Student: The target is a DUF488 domain-containing protein: MSAKVPNTNVRLKRAYETPAADDGARILVDRLWPRAVSKQALALDKWMKDIAPSTGLRRWFEHDPGRWHEFCRRYAAEVQEHQDLLDELRARARKGRITLVFSARDEVHNDAVALRDFILHGLADREDAKVQRK

The starting binder is a nanobody, numbered sequentially along its chain: EVQLVESGGGLVQAGGSLRLSCAASGFTSIIRFADWYRQAPGKQRVVVASIYLDGGPLYSNSVKGRFTISRDNAKNTVYLQMNSLKPEDTAVYYCAALSSLSIRSLGGYWGQGTQVTVSS

A model of the two together, with the target as the first chain:
């Protein structure tokens, strides 16, 4: 059985929220540095800019509700080209909590939310949980 | 064939409650993301709430504390419990769902919408 990533081990926080002691490894997943936030304020363990969506994909999406699901598919395809980075995130999250730091104003539909799903559940289609335990 | 069917809308007085349902059929993979959106007349459709495979819901600020999204995987149904309704909640409510991350899959699926009208 491949090691499952506990869902509580992948936290999401906006860059403008105060870091907490229990955030674990703090990883910035934006391509660009958040505006008006110092390095000290972010308290990052890593800036993984290459896991972020391409600039073209981000501009195409622009948080349009009609594009959210297609964004998730296109972003998943981009993350497949960085499987080493996804594997690193999964390995870290198996060992302890990680916090994905992002700057998007839309806290419901953003790339960090999609990336959390990819970390927890992989990129392949998921069958019913009962079937997947085998 | 994939279908999403919303129900549970209606007319309610301010302060009242409604429960919306989104019945999903025809999906061959587990739903990874399900969302409720709303669209007021003449306005853009906006997200209200999202729920994920592991049940970690997210809400827009305008509905936090008043609305609850949930899912019943056995019935393949997503719900939106709306409490303390306000006239500004008046809109057509749509559900949407995503089960496959394959770029070769069809796009996301949307229901036809259910009208919620909140009178003062």
């Amino acid at each position: 059985m491949s090691a499952k990533v506990p869902n509580t081990n992948v936290r999401l926080k906006r860059a403008y929220e105060t870091p907490a002691a229990d955030d674990g490894a703090r990883i910035l997943v934006d391509r660009l540095w958040p505006r008006a936030v110092s390095k000290q304020a972010l308290a990052l363990d890593k800036w993984m800019k290459d896991i972020a969506p391409s600039t073209g994909l981000r501009r195409w999406f622009e948080h349009d509700p009609g594009r959210w699901h297609e964004f998730c598919r296109r972003y998943a395809a981009e993350v497949q080209e960085h499987q080493d980075l996804l594997d690193e995130l999964r390995a870290r999250a198996r060992k302890g909590r990680i916090t994905l730091v992002f700057s998007a104003r839309d806290e419901v539909h953003n790339d960090a939310v999609a990336l959390r799903d990819f970390i927890l559940h992989g990129l392949a289609d998921r069958e019913d949980a009962k079937v997947q335990r085998k | 064939e994939v279908q999403l069917v919303e129900s549970g809308g209606g007319l309610v007085q301010a302060g009242g409650s409604l429960r919306l349902s989104c019945a999903a059929s025809g999906f061959t993979s587990i739903i990874r993301f399900a969302d409720w959106y709303r669209q007021a007349p003449g306005k853009q459709r906006v997200v209200v709430a999202s729920i994920y495979l592991d049940g970690g819901p997210l809400y827009s600020n305008s509905v936090k504390g008043r609305f609850t999204i949930s899912r019943d995987n056995a019935k393949n149904t997503v719900y939106l419990q709306m409490n303390s309704l306000k006239p500004e909640d008046t809109a057509v409510y749509y559900c949407a769902a995503l089960s496959s991350l394959s770029i070769r899959s069809l796009g996301g699926y949307w229901g036809q919408g259910t009208q919620v009208t909140v009178s003062s």

Tutor: Every structure and outcome here is a computed prediction, with no lab measurement behind it.

Student: The first variant makes the binder mutations S29->G and A97->P. S29, in CDR1, rests against the target's D125, and A97, in CDR3, grazes its H69. Is this variant predicted to bind more strongly?

Tutor: No, it is predicted to bind far more weakly, so the starting design stays. No reliable bound arrangement emerges. Glycine may loosen CDR1, or proline may distort the base of CDR3, but their effects can't be separated.

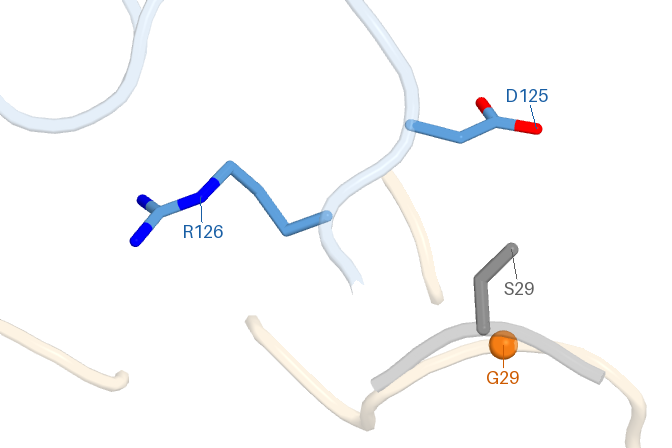
S29->G is overlaid on the earlier design's pose near target D125 and R126, with the old side chain gray, the new one orange and target residues blue. Here and below, any dashes link polar atoms that lie close in one sampled model; the text counts only contacts that most of the models share.

Student: In CDR3, L98 lies against the target's H69, and L106 just reaches its R73. What's the expected effect of L98->G with L106->P on binding?

Tutor: Negative, and strongly so. The binder has no convincing placement, and neither mutation is kept. Glycine may leave the target's histidine uncovered, while proline may bend the loop unfavourably.

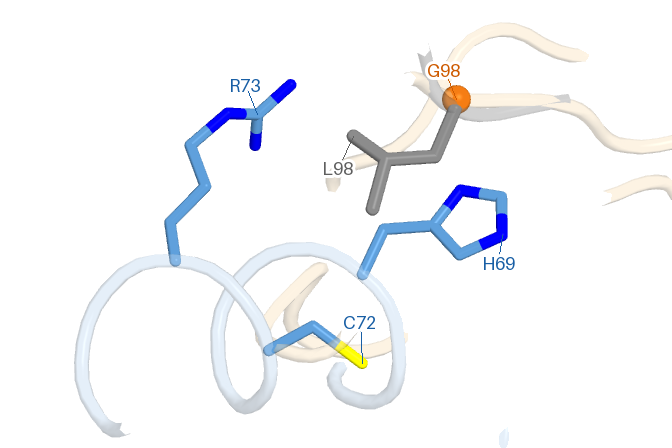
L98->G is overlaid on the earlier pose beside target H69, C72 and R73.

Student: A97->Q and L106->Q change two CDR3 residues that only brush the target's H69 and R73, respectively. How would you characterise their impact on the bound state?

Tutor: The modelled bound state is greatly destabilised, and both are dropped. No dependable pose remains. Such light contacts don't explain the loss, though these residues might help shape the loop.

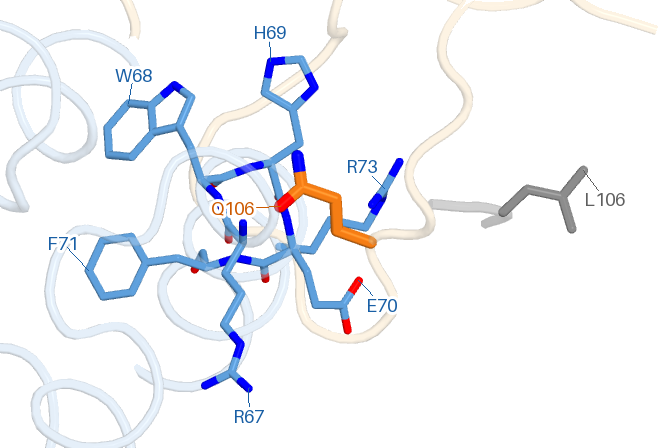
L106->Q is overlaid on the earlier pose near target H69, E70 and R73.

Student: Next come L98->R and L101->I. Binder L98 contacts the target's H69, while L101, also in CDR3, nestles among its C72, A76, F118 and L123. Is stronger binding predicted?

Tutor: No, much weaker binding is predicted, with no trustworthy pose, so the starting design stands. Arginine could be repelled by the target's nearby R73, and isoleucine, which branches closer to the backbone, could fit the hydrophobic patch poorly. Either might be responsible.

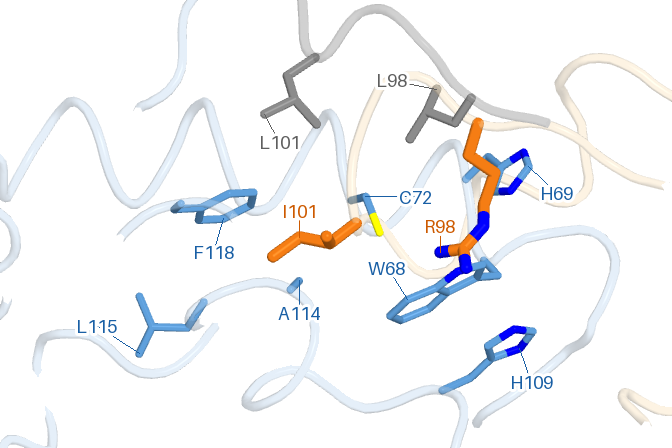
L101->I and L98->R are overlaid on the earlier pose among target W68, H69, C72 and F118.

Student: R32, in CDR1, forms a salt bridge with the target's D117 and hydrogen bonds to its backbone at G122 and A124. What's the predicted effect of R32->T on binding?

Tutor: Strongly negative, so arginine stays. The variant finds no clear pose. Threonine is short and neutral, so it probably can neither pair with the aspartate nor reach that backbone.

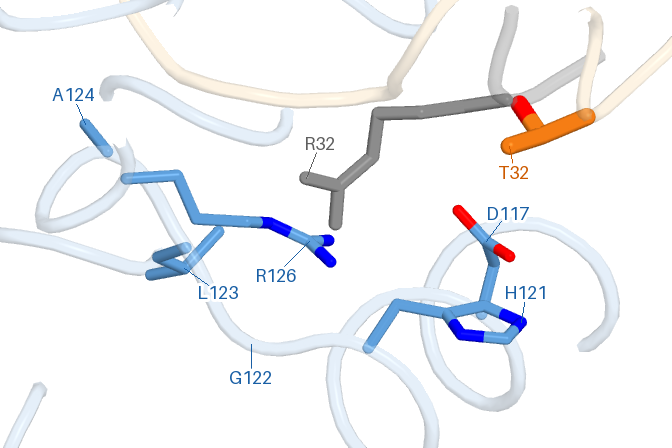
R32->T is shown with target D117, G122 and A124.

Student: Back in CDR3, L98 leans on the target's H69, and I103 skims its R73 and A77. How do L98->I and I103->P affect the bound state?

Tutor: It is predicted to be stabilised, making this the best design so far. I98 packs against both H69 and R73 of the target, while P103 has no lasting contact. Binder S105 gains a hydrogen bond to target R73. In CDR1, I30 leaves the target's R126, and T28 and I30 pair backbone to backbone with its V131 and A129. Binder L101 loses contact with target L123.

Isoleucine may suit the target's helix surface better, and proline may stiffen CDR3 in a useful shape, but neither can take the credit alone.

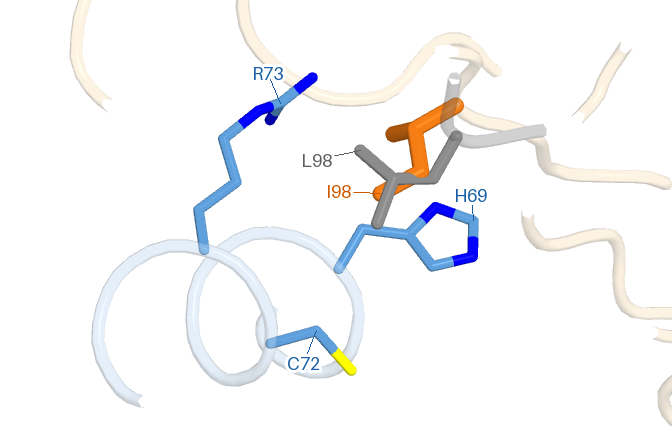
L98->I is shown with target H69, C72 and R73.

Student: With those mutations carried forward, L58 in CDR2 touches the target's V108 and V113. Is the L58->V variant predicted to bind more strongly?

Tutor: No, it is expected to bind more weakly, and leucine stays. Valine keeps target V108 but loses V113, and binder F33 loses contact with target H69. Leucine's extra length probably lets it span both valines.

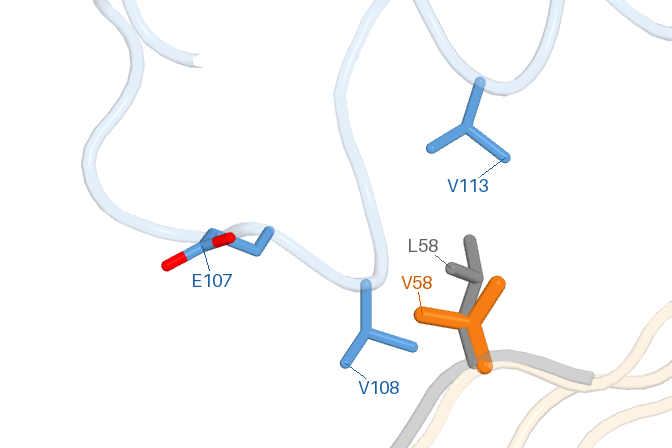
L58->V is shown with target E107, V108 and V113.

Student: S105, in CDR3, hydrogen bonds to the target's R73. What's the computed effect of S105->G on binding?

Tutor: Neutral, and the mutation isn't kept. Glycine only grazes that arginine, which suggests the bond contributes little, perhaps because water can substitute for it.

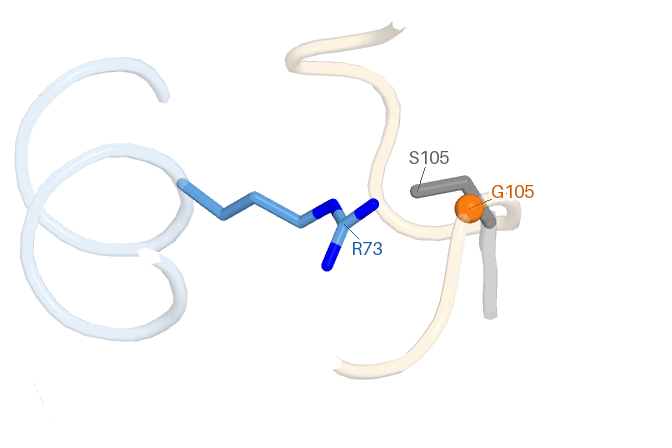
S105->G is shown with target R73.

Student: D35, in CDR1, hydrogen bonds to the target's H69 and H109. How would you characterise the impact of D35->Y on the bound state?

Tutor: The modelled complex is severely destabilised, so aspartate stays. Tyrosine hydrogen bonds to target W68 and packs against W68 and V108, and the binder shifts. Binder Y37 and D54 gain contacts, but the backbone pairing of T28 and I30 disappears, as does F33's contact with target H69. The ring seems too bulky for a site where a small acidic group bridges the histidines.

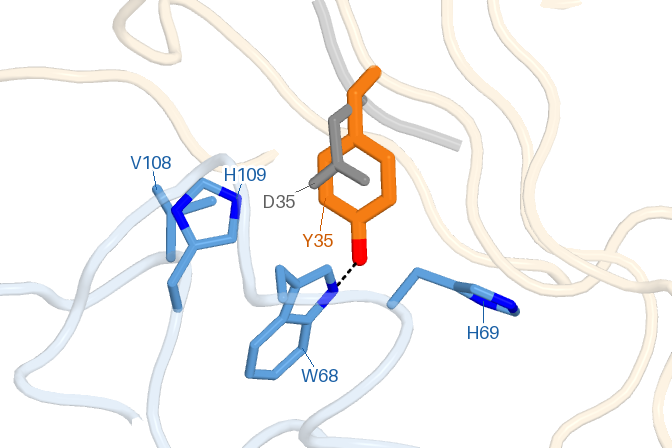
D35->Y is shown with target W68, H69, V108 and H109.

Student: Binder S29 now lightly touches the target's A129, K130 and V131, and S50, in CDR2, hydrogen bonds to its H109. Is S29->R with S50->K predicted to bind more strongly?

Tutor: No, the prediction is far weaker binding, without a credible pose, and both are discarded. Lysine may crowd the target's H109, or arginine may be repelled by its K130. The pair doesn't tell us which.

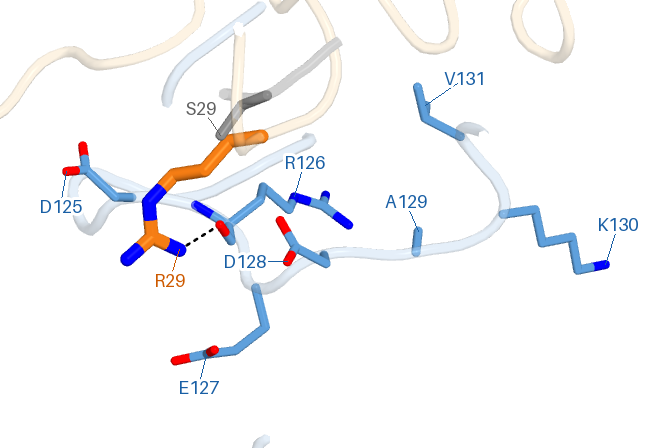
S29->R is shown along the target's D125 to V131 stretch.

Student: F33, in CDR1, sits against the target's H69, C72 and D117. What's the expected effect of F33->I on binding?

Tutor: Positive, and this becomes the best design so far. Isoleucine keeps target H69 and C72 but gives up D117, while binder Y52 gains a hydrogen bond to target W68. A smaller hydrophobic group may fit the helix while leaving more room around the aspartate that binder R32 pairs with.

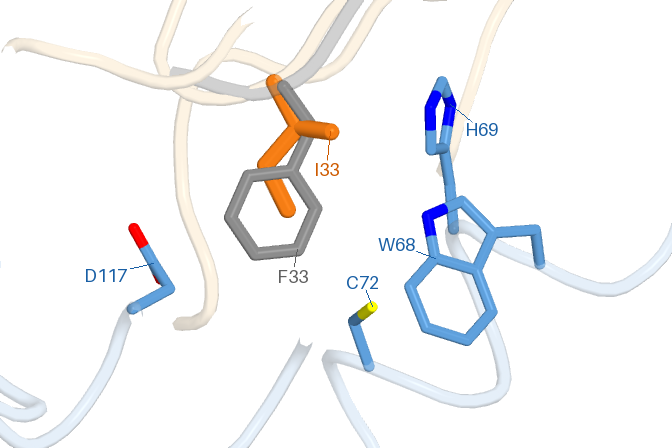
F33->I is shown with target W68, H69, C72 and D117.

Student: Besides that bond to the target's W68, Y52 in CDR2 lies against its V113 and D117. What does Y52->F do to the bound state?

Tutor: The predicted stability is essentially unaltered, and tyrosine is retained. Phenylalanine keeps the packing without the hydrogen bond. Binder D54 gains a bond to target N7, and binder I33 loses contact with target H69. The ring seems to matter more than its hydroxyl, so that hydrogen bond is unlikely to explain the previous gain by itself.

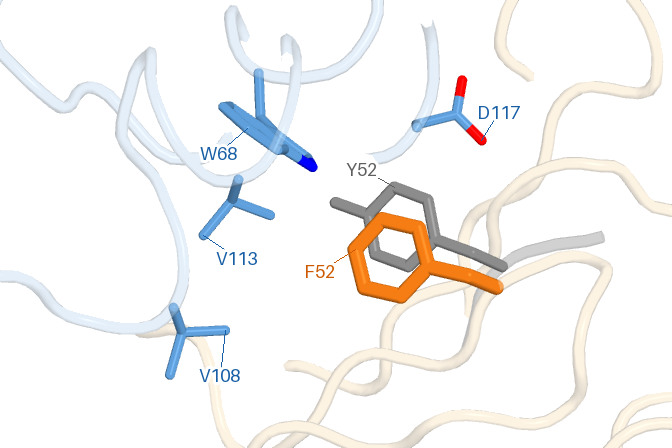
Y52->F is shown with target W68, V113 and D117.

Student: G56, also in CDR2, makes no consistent contact with the target. Is the G56->F variant predicted to bind more strongly?

Tutor: Yes, stronger binding is predicted, and it is now the best design so far. The ring settles against the target's L12 and R116. Binder Y37 also gains packing with target G66, and binder D54 a hydrogen bond to target N7. Phenylalanine probably extends the interface over unused surface, since an aromatic ring can lie against both leucine and the long side chain of arginine.

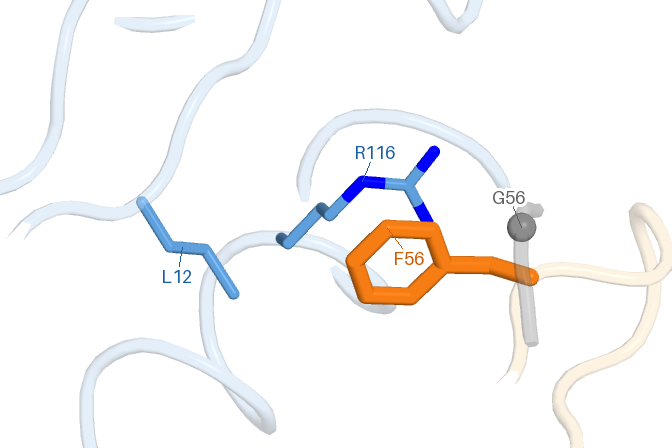
G56->F is shown with target L12 and R116.

Student: Binder S29 still only brushes the target's A129, K130 and V131. What's the modelled effect of S29->F on binding?

Tutor: Neutral, so serine stays. Phenylalanine rests on the target's D125, A129 and K130, but this largely charged stretch probably offers a hydrophobic ring little reward.

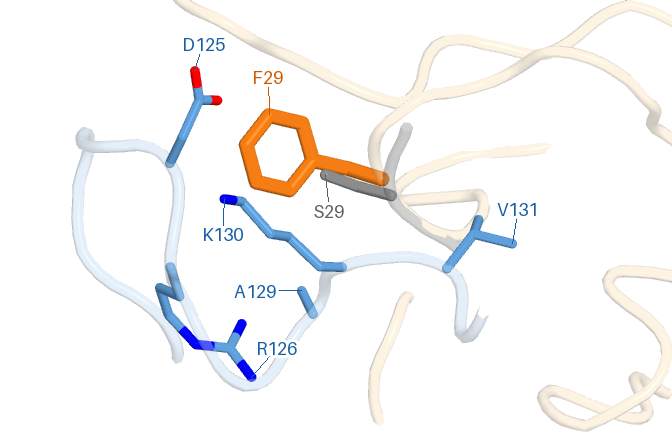
S29->F is shown with target D125, A129, K130 and V131.

Student: Binder R32 now holds the target's D117 through a salt bridge and its G122 backbone through a hydrogen bond. How would you characterise the impact of R32->M?

Tutor: The computed bound state is greatly destabilised, with no well-defined pose, and arginine remains. Methionine has much of arginine's length but lacks its charge and hydrogen bond donors, so reach alone appears insufficient.

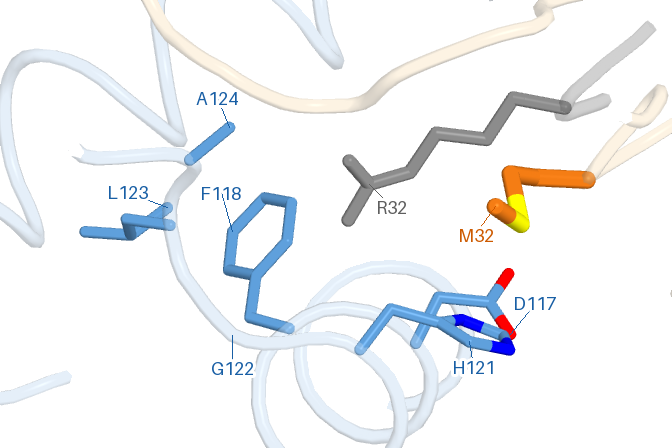
R32->M is shown with target D117, H121 and G122.

Student: D54, in CDR2, hydrogen bonds to the target's N7 and forms a salt bridge with its R116. Binder I98 contacts target H69 and R73. Is D54->F with I98->Q predicted to bind more strongly?

Tutor: No, it is predicted to bind much more weakly, and neither is kept. F54 lies against target H121 instead, Q98 hydrogen bonds to target R73, and the binder's framework residues Y37 and W110 lose target G66. Giving up the charge pair, the hydrophobic packing at 98, or both could account for it.

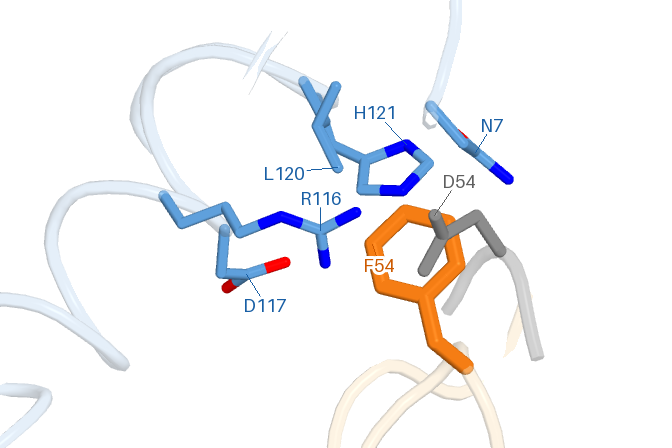
D54->F is shown with target N7, R116 and H121.

Student: Binder D35 bonds to the target's H69 and H109, and binder D54 to its N7 and R116. What's the predicted effect of D35->L with D54->Y on binding?

Tutor: Very negative, so both aspartates stay. The binder can't be placed with any certainty. Leucine's side chain cannot hydrogen bond to the histidines, and tyrosine cannot form the salt bridge, so either loss is a plausible cause.

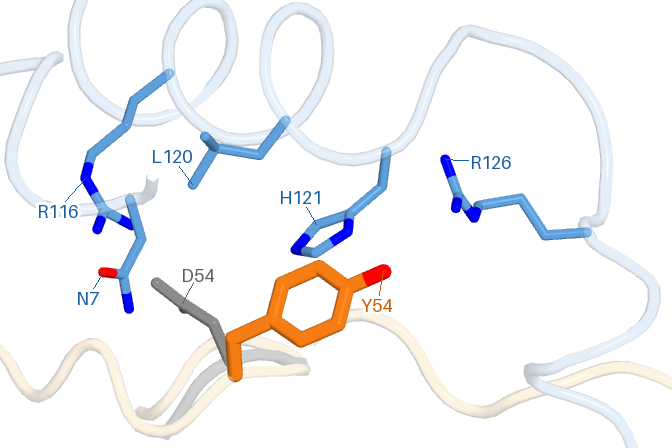
D54->Y is overlaid on the earlier pose near target N7, R116 and H121.

Student: R32->N puts a small polar residue where the binder's arginine engages the target's D117 and G122. How does the bound state fare?

Tutor: It is predicted to be heavily destabilised, and the mutation is dropped. Asparagine still hydrogen bonds to target D117, but the binder moves. New contacts appear, including a salt bridge from binder K64 to target E107, while binder I33 loses target H69 and C72, and binder Y37 loses target G66. Taken with threonine and methionine, this suggests the site needs length, charge and hydrogen bonding together.

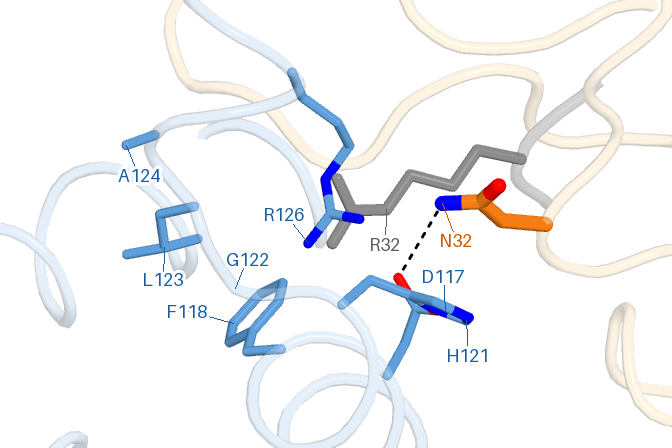
R32->N is shown with target D117, H121 and G122.

Student: Which design comes out best overall?

Tutor: The one carrying F33->I, G56->F, L98->I and I103->P, which has a confidently modelled interface and is predicted to bind far better than the start: EVQLVESGGGLVQAGGSLRLSCAASGFTSIIRIADWYRQAPGKQRVVVASIYLDGFPLYSNSVKGRFTISRDNAKNTVYLQMNSLKPEDTAVYYCAAISSLSPRSLGGYWGQGTQVTVSS

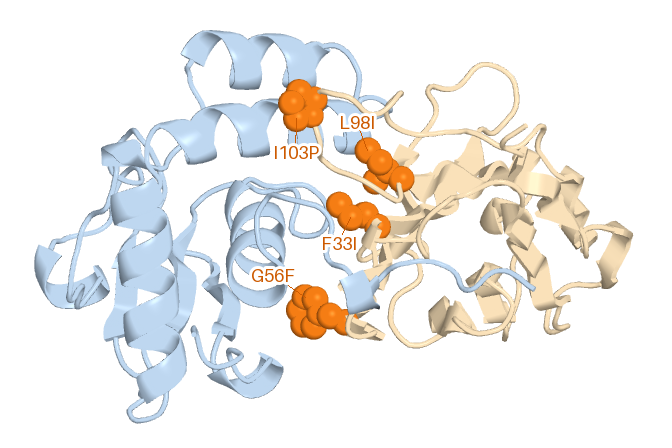
The whole final complex is shown with the target pale blue, the binder pale orange and the side chains that differ from the start as orange spheres.

Student: So what does this target want from a binder?

Tutor: The predictions favour polar anchors surrounded by well-fitted hydrophobic groups. The clearest anchors are arginine at binder position 32, facing the target's D117 and G122 backbone, and aspartate at 35, facing its H69 and H109. Aspartate at 54, by the target's N7 and R116, also looks worth keeping, though it only changes alongside other mutations.

Around these, they favour isoleucine at 33 against the target's H69 and C72, an aromatic ring at 52 over its V113, phenylalanine at 56 on its L12 and R116, and leucine at 58 across its V108 and V113. In CDR3, they favour I98 together with P103, with L101 retained on the hydrophobic patch around target F118.

They show no gain from a ring at binder position 29 or glycine at 105. They argue against replacing R32, putting bulk at 35 or shortening L58 and, less certainly because the mutations come in pairs, against changing A97 or L106 or giving up the hydrophobic side chain at 98.